Student: One residue stands out at this site: the only tryptophan in the target chain shown, exposed on a helix. The target is a DUF721 domain-containing protein from Desulfurella, and the binder is a nanobody. What does the starting nanobody do around that tryptophan?

Target: MALVDISTATFDLLKDLGLERAVYIVKAKDIFRQLNFDENSVCVLNYKEGTLTLGVCNSIWHQEIENIKDIIIKKLNELSSDLKFDTIVVKEINL
Starting nanobody: QVQLVESGGALVQPGGSLRLSCAASGFTSKIGVMRWYRQAPGKEREWVAGMYVAVGYLSYEDSVKGRFTISRDDARNTVYLQMNSLKPEDTAVYYCNVLAGNEYWGQGTQVTVSS

Co-folded model of the target and the binder:
């Protein structure tokens, strides 16, 4: 009987249940939290195939995130072990 | 209660230096951006320098690059503007600005560069 790595088996089970995207979103949130933005001002809404979607609380924060998108992407890729960040999409939301 | 207290404005001769301070206190949201603006008599307020706290990114208006340096005391939520090689056109009221959840302004400190 071959031994199966528990982390690989857990991921395979989540994939079979259609939950793989939820795992990636949680991972993206954990990585983004390390930048220490105020969570009431900027939050992760979604992650899919290198695209991180950020929610911002107002138009001032929208502009500020747009100004530093490339820097945020660089920092996230430095912090991440297994997700890649290529693009940030910003949406204004009611937080 | 949120407070921004600027200090360090003075009268100096051309070529001189000043260091401005802005002490931030009373914030319940994390500070995201700390900035300096200035307003000369009869002019609109203009952005001078900024710091994006989360990513450690500094930026400067072209006319002050190489002469002004923004820095931060992480322990005290205090931002500084070191101003070197001052020119008469740097004469203005200098304002501290903080973006946390909302935007906050200080009352300003006067810098005068004159012979």
């Amino acid at each position: 009987m071959a031994l199966v790595d528990i982390s690989t088996a857990t991921f395979d089970l989540l994939k079979d249940l259609g939950l793989e995207r939820a795992v990636y979103i949680v991972k993206a949130k954990d990585i983004f939290r390390q930048l220490n933005f105020d969570e009431n001002s900027v939050c992760v809404l979604n992650y899919k195939e290198g695209t991180l979607t950020l929610g911002v609380c107002n138009s001032i924060w929208h502009q500020e995130i747009e100004n530093i998108k490339d820097i945020i992407i660089k920092k996230l890729n430095e912090l991440s072990s297994d997700l890649k960040f290529d693009t940030i999409v910003v949406k204004e939301i009611n937080l | 209660q949120v407070q921004l207290v600027e200090s360090g404005g003075a009268l100096v001769q051309p070529g001189g230096s000043l260091r401005l301070s802005c002490a931030a206190s009373g914030f319940t949201s994390k500070i995201g951006v700390m900035r300096w603006y200035r307003q000369a008599p009869g002019k609109e307020r203009e952005w001078v320098a900024g710091m994006y706290v989360a990513v450690g990114y500094l930026s400067y208006e072209d006319s002050v690059k190489g002469r002004f340096t923004i820095s931060r005391d992480d322990a005290r939520n205090t931002v500084y503007l070191q101003m070197n090689s001052l020119k008469p056109e740097d004469t203005a009221v200098y304002y501290c600005n903080v973006l946390a959840g909302n935007e906050y302004w200080g009352q300003g400190t006067q810098v005068t560069v004159s012979s």

Tutor: Numbering runs sequentially along each chain, so it won't match antibody schemes. The tryptophan is target Trp61, and binder Leu99, in CDR3, covers it along with target Ile60 and Glu64. Binder Arg35 forms a salt bridge with Glu64, and binder Tyr52 hydrogen-bonds to Glu64 and Asn67. Further along the helices, binder Val55 and Tyr57 meet the greasy stretch of target Ile68 and Ile71. At a target loop, binder Lys30 reaches Asn36 and Asp38. These structures, like every outcome we discuss, are computed and may be mistaken.

Student: Start with Val55Tyr, in CDR2. The valine lies against target Ile71 and Lys75. What does a tyrosine do there?

Tutor: Predicted affinity decreases sharply, so the starting design remains the parent. The model no longer places this mutant reliably on the target, which leaves no new contacts to read. One inference is that tyrosine is too large for a spot that valine fills.

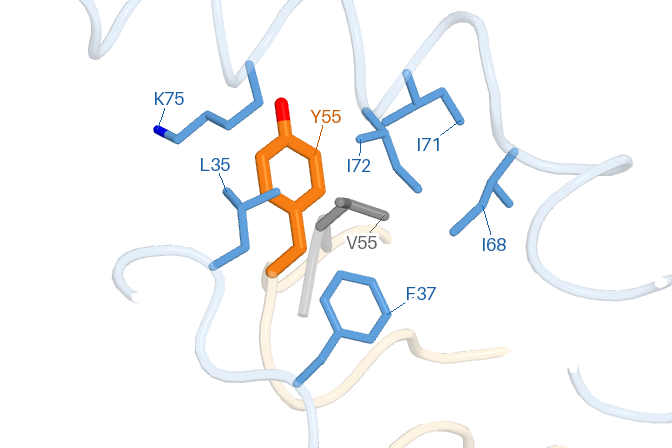
Val55Tyr on the binder, with the old side chain in gray, the new one in orange and target residues in blue, including Ile71 and Lys75. Dashes in these pictures mark polar contacts in a single prediction; the text counts only contacts that most of the models share.

Student: Next come two substitutions together: Tyr57Trp in CDR2, over target Ile68 and Ile71, and Glu103Ile in CDR3, where the glutamate only grazes target Ile60.

Tutor: This mutant comes out ahead in the prediction and becomes the parent. Trp57 keeps both isoleucine contacts, while Ile103 now sits firmly against Ile60. A nonpolar side chain probably suits Ile60 better than a charged one, but the two changes arrive together, so neither can claim the gain.

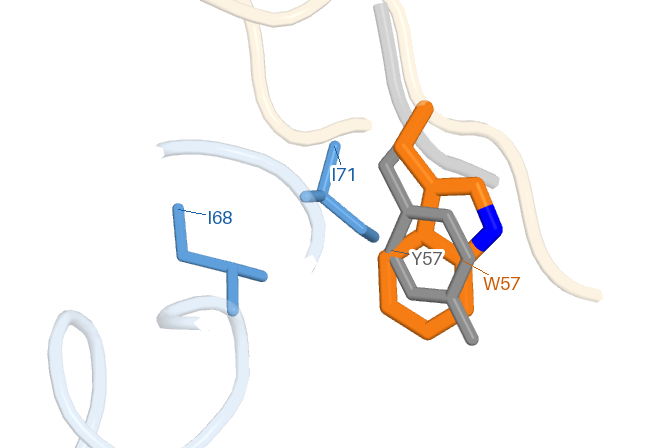
Tyr57Trp on the binder, beside target Ile68 and Ile71.

Student: Back to position 55, with a gentler substitution: Val55Leu. It stays nonpolar and adds little bulk.

Tutor: It is still less likely to bind, by the model, and the parent stands. Leu55 actually touches more of the target: Phe37, Ile68, Ile72 and Lys75. Elsewhere, though, Lys30 loses its backbone hydrogen bond to Asp38, and Tyr52 loses its bond to Asn67. Perhaps even this small increase in size disturbs the neighbors.

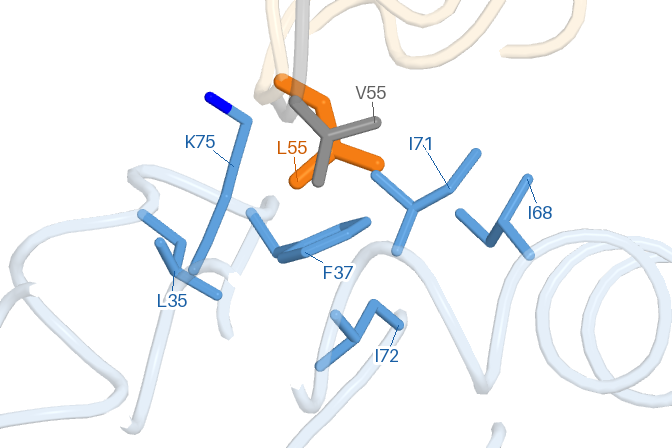
Val55Leu on the binder, near target Phe37, Ile68, Ile72 and Lys75.

Student: What about Ala100Trp in CDR3? The alanine makes only slight contact with target Ser41.

Tutor: The substitution is expected to reduce affinity by a wide margin, so it is dropped. For all its size, Trp100 finds only faint contact with target Asp38, Ser41 and Trp61. Binder Ser29 gains a hydrogen bond to Asp38, but Lys30 loses its backbone bond to the same residue. The large ring seems to cost more than it returns.

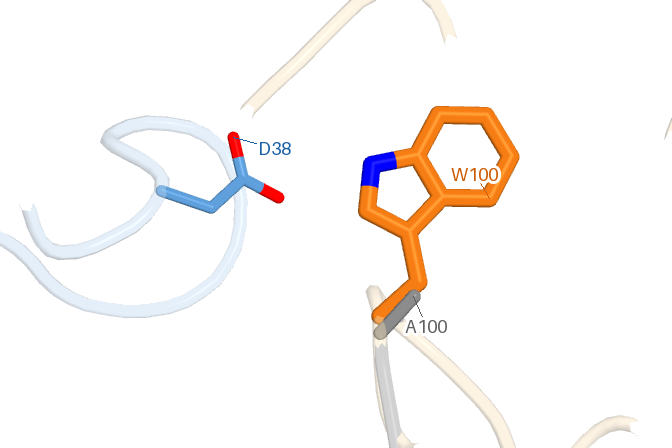
Ala100Trp on the binder, with target Asp38.

Student: Now a pair: Arg35Ile, which replaces the partner of target Glu64, and Val55Leu again.

Tutor: Predicted binding is strongly reduced, and the parent is unchanged. The model has no dependable placement for this mutant. Val55Leu alone does less damage against the same parent, so losing Arg35 probably adds to the harm. Isoleucine has no charge with which to answer Glu64.

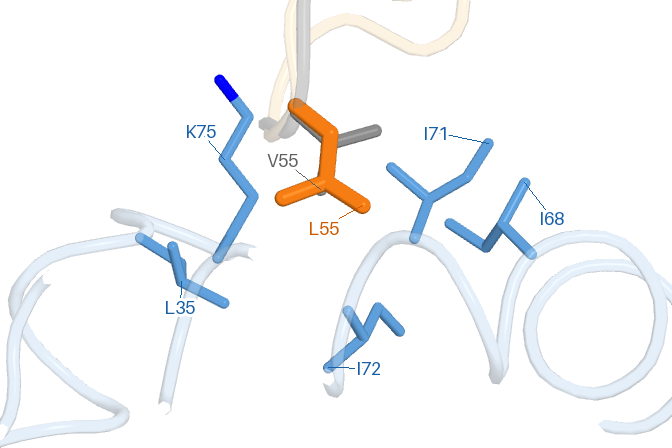
Val55Leu from the double mutant, laid onto the earlier design's pose, near target Ile71 and Lys75.

Student: Gly101Val is a single substitution in CDR3. The glycine's backbone hydrogen-bonds to target Asn58. Does adding a side chain matter?

Tutor: Yes: predicted affinity increases, and Val101 joins the parent. The backbone bond to Asn58 survives, as it can when only the side chain changes. No new contact appears, so the listed contacts don't explain the gain.

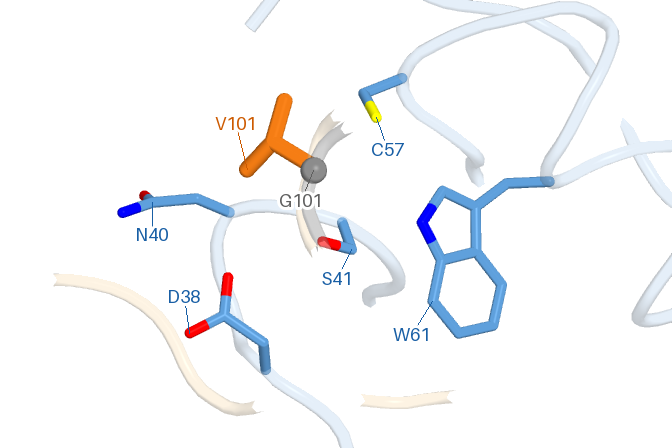
Gly101Val on the binder, near target Asn40, Cys57 and Trp61.

Student: Then Ser29Asn in CDR1, where the serine just brushes target Asp38, together with Trp57Tyr, which restores the original residue at 57.

Tutor: The double mutant is more likely to bind, by the model, and it becomes the new parent. Asn29 hydrogen-bonds to Asp38 and rests against it, whereas Tyr57 keeps Ile71 but gives up Ile68. The polar asparagine plausibly suits the acidic Asp38, though the pair doesn't show which change helps.

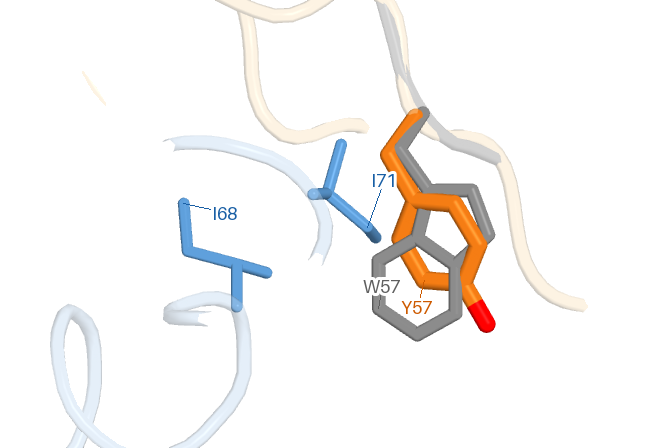
Trp57Tyr on the binder, beside target Ile68 and Ile71.

Student: Leu99 covers target Ile60, Trp61 and Glu64. What if it becomes isoleucine, Leu99Ile?

Tutor: Predicted binding is essentially unchanged, so the parent keeps its leucine. Ile99 touches the same three target residues, and binder Val33 picks up contacts with Trp61 and Glu64. The two side chains are equally nonpolar and alike in size, which probably makes them interchangeable here.

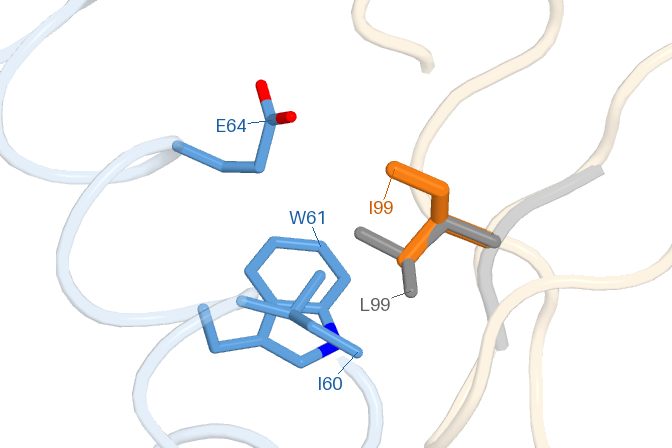
Leu99Ile on the binder, with target Ile60, Trp61 and Glu64.

Student: Another pair: Asn29Ile, at the residue bonded to target Asp38, and Val55Trp, over Ile71 and Lys75.

Tutor: This one falls far behind in the prediction, and the parent holds. Neither new side chain has a trustworthy position in the model. Isoleucine can't hydrogen-bond to Asp38 through its side chain, and tryptophan is much larger than valine. Either could be to blame, and the pair can't separate them.

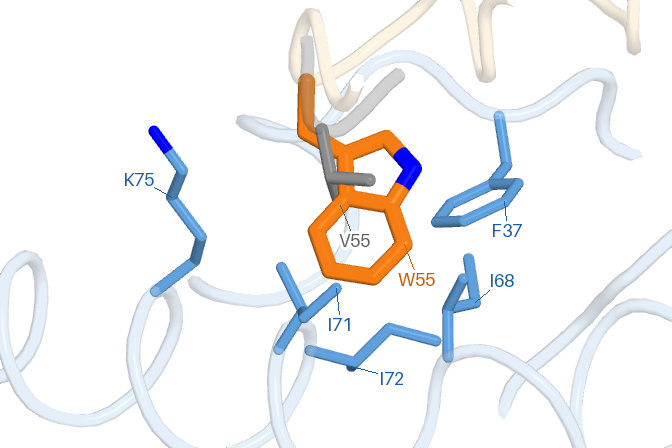
Val55Trp on the binder, laid onto the earlier design's pose, near target Phe37, Ile71 and Lys75.

Student: Asn29Ser returns the original serine, and Val101Arg comes with it, placing a long charged side chain beside target Asn58.

Tutor: The model sees no real difference, so the parent is kept. Ser29 again makes only light contact with Asp38, and Lys30 loses its hydrogen bond to Asn36. Meanwhile Arg101 hydrogen-bonds to the backbone of target Asn40 and Leu95, and its own backbone bond to Asn58 remains. The new bonds may offset the lost ones, which would leave the separate value of Asn29 unsettled.

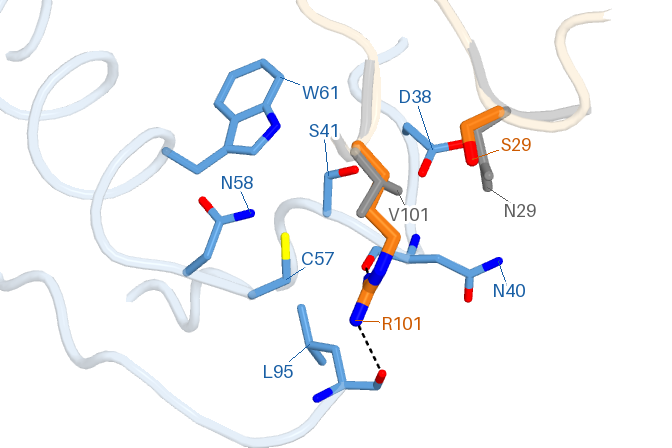
Asn29Ser and Val101Arg on the binder, near target Asp38, Asn40, Asn58 and Leu95.

Student: Lys30Arg, in CDR1, swaps one positive charge for another beside target Asn36 and Asp38.

Tutor: Predicted affinity holds level, and Lys30 stays in the parent. Arg30 retains the hydrogen bond to Asn36 and the backbone bond to Asp38, and it also lies against Asn36. Keeping the positive charge next to Asp38 is probably what matters.

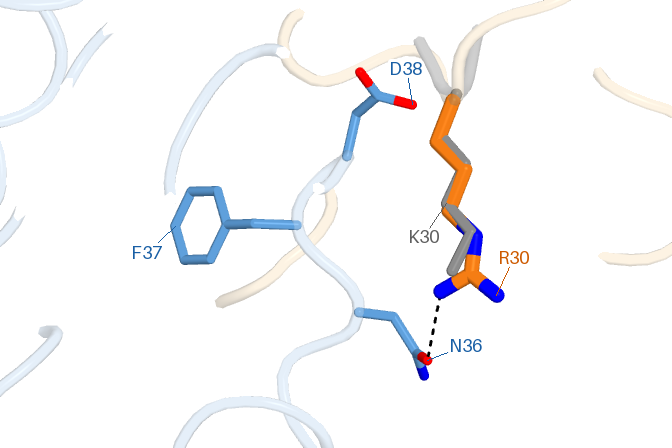
Lys30Arg on the binder, with target Asn36, Phe37 and Asp38.

Student: Two CDR2 substitutions follow: Tyr52Val, at the residue bonded to target Glu64 and Asn67, and Ala54Tyr, next to target Phe37.

Tutor: The combination is expected to reduce affinity severely, and the parent remains. The mutant has no convincing pose in the model. Valine can't replace tyrosine's side-chain hydrogen bonds, which is one likely reason, but the bulk added at 54 may contribute too.

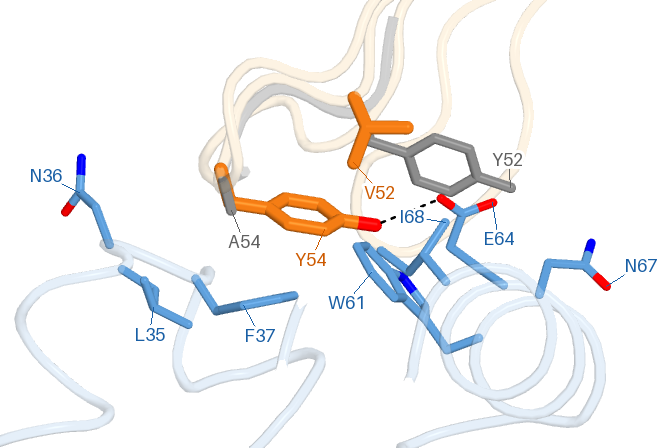
Tyr52Val and Ala54Tyr on the binder, near target Phe37, Glu64, Asn67 and Ile68.

Student: Would a polar residue serve at 52? Tyr52Asn is made alone.

Tutor: No, it is much less likely to bind, by the model, so Tyr52 stays. Asn52 still hydrogen-bonds to Glu64, but the bond to Asn67 and the contact with Ile68 are gone. Small new contacts from binder Val33 and Val55 don't compensate. It seems the site needs tyrosine's large aromatic side chain as well as its polarity.

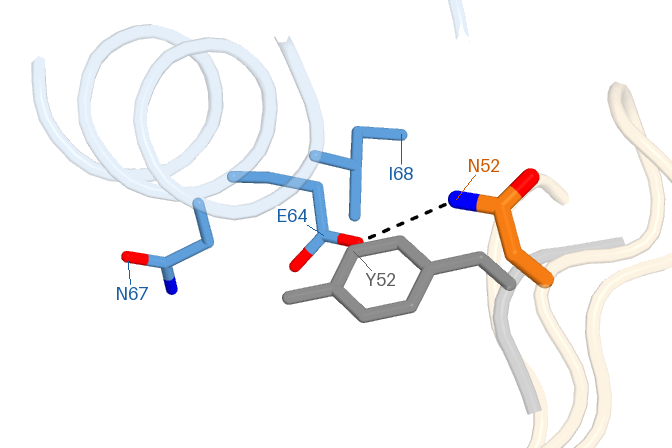
Tyr52Asn on the binder, with target Glu64, Asn67 and Ile68.

Student: In CDR1, Gly32Gln gives a side chain to a glycine that only skims target Trp61, while Arg35His alters the partner of Glu64.

Tutor: The double mutant comes out behind in the prediction and is set aside. Gln32 makes plenty of contact, touching Phe37, Asp38 and Trp61 and hydrogen-bonding to Asp38's backbone. Yet Asn29 loses its hold on Asp38, and His35 has a hydrogen bond to Glu64 in place of the salt bridge. Weaker charge pairing may be part of the loss, though the two changes aren't separated.

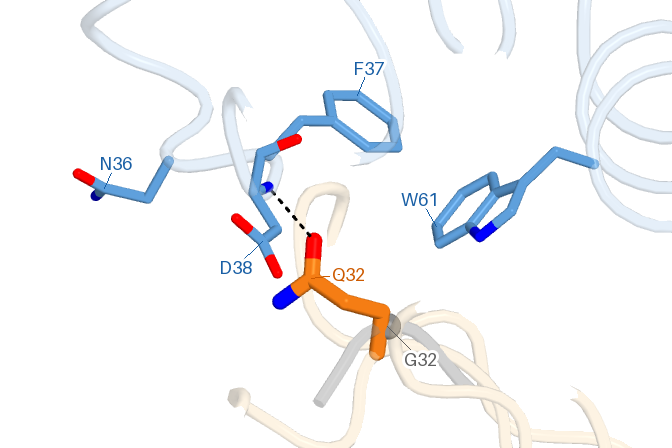
Gly32Gln on the binder, near target Phe37, Asp38 and Trp61.

Student: Tyr57His, over target Ile71, is paired with Ile103Phe, against target Ile60.

Tutor: Predicted binding is about the same, and the parent doesn't change. His57 still meets Ile71, and Phe103 still meets Ile60. Phenylalanine is nonpolar like isoleucine, which likely explains why Ile60 remains satisfied.

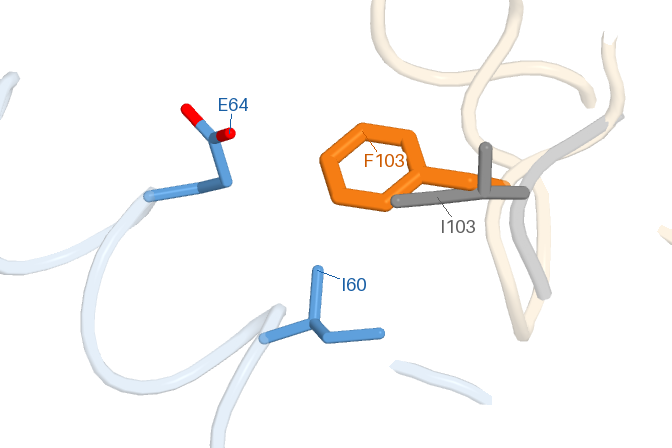
Ile103Phe on the binder, with target Ile60 and Glu64.

Student: Ala54Trp, alone this time, puts a large ring where alanine touches target Phe37.

Tutor: Predicted affinity decreases, and the alanine is retained. Trp54 leaves Phe37 and shifts to Asn36, where it hydrogen-bonds to the backbone. Val55 and Tyr57 gain contacts, yet the total still falls short. The likeliest reason is bulk in a place that suits a small residue.

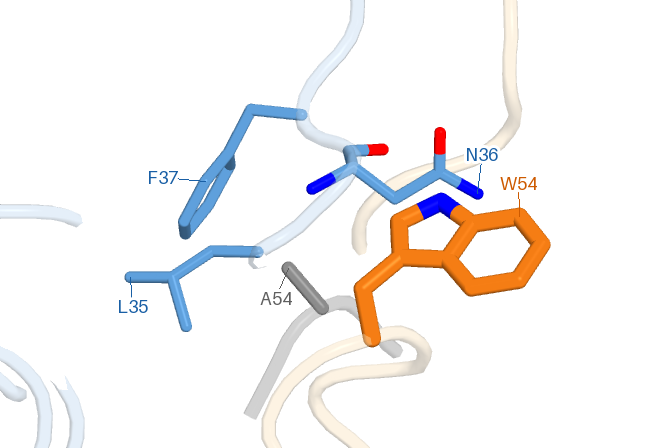
Ala54Trp on the binder, with target Leu35, Asn36 and Phe37.

Student: And Tyr57Lys, which trades an aromatic ring for a charged chain over target Ile71?

Tutor: The prediction barely moves, so the parent keeps Tyr57. Lys57 maintains the contact with Ile71, and Val55 adds one with Ile68. Lysine's long chain can probably cover the isoleucine much as the ring does.

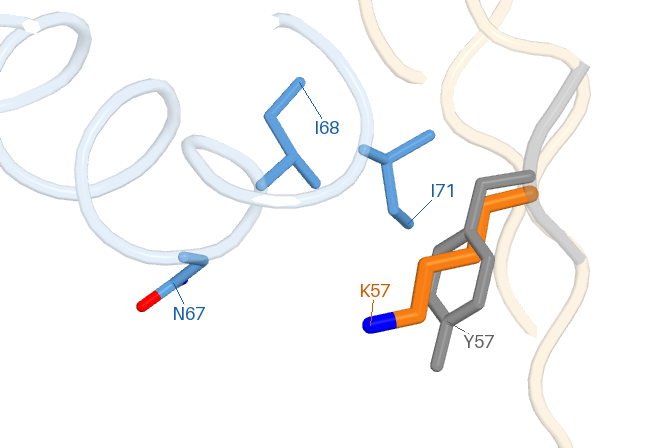
Tyr57Lys on the binder, near target Asn67, Ile68 and Ile71.

Student: Where does that leave the parent, and what does this target want from a binder?

Tutor: The parent is now the best design overall. It differs from the start by Ser29Asn, Gly101Val and Glu103Ile, and its predicted affinity is far higher.

Final design: QVQLVESGGALVQPGGSLRLSCAASGFTNKIGVMRWYRQAPGKEREWVAGMYVAVGYLSYEDSVKGRFTISRDDARNTVYLQMNSLKPEDTAVYYCNVLAVNIYWGQGTQVTVSS

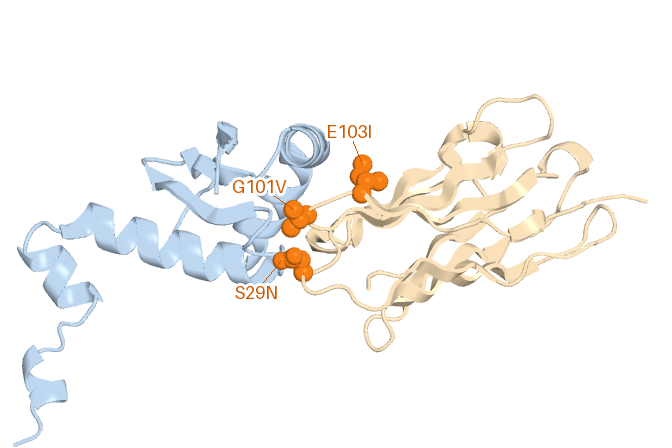
The whole final complex, with the target in pale blue, the binder in pale orange and the side chains that differ from the start as orange spheres.

Student: Which positions carry the interface, and what should a designer avoid?

Tutor: The predictions favor Tyr52 most clearly, since it serves target Glu64, Asn67 and Ile68 at once and asparagine alone fails badly. Position 55 wants compact valine; even leucine is worse. Position 54 wants something small, as tryptophan there loses ground. Arg35 looks valuable as the charge partner of Glu64, although it changes only alongside other residues.

Around target Ile60 and Trp61, position 99 accepts leucine or isoleucine. Position 103 appears to favor a nonpolar side chain, but that evidence comes only from pairs. Near target Asp38, a positive residue at 30 works as lysine or arginine, and asparagine at 29 is reasonable but unproven by itself. Valine at 101 improves on glycine for reasons the contacts don't show. Position 57 is forgiving, provided the side chain still covers Ile71.

What the predictions warn against is bulk at 54, 55 or 100, and the loss of Tyr52's aromatic, hydrogen-bonding side chain. They also show that extra contacts don't guarantee a better binder: leucine at 55 touches more of the target and still falls behind.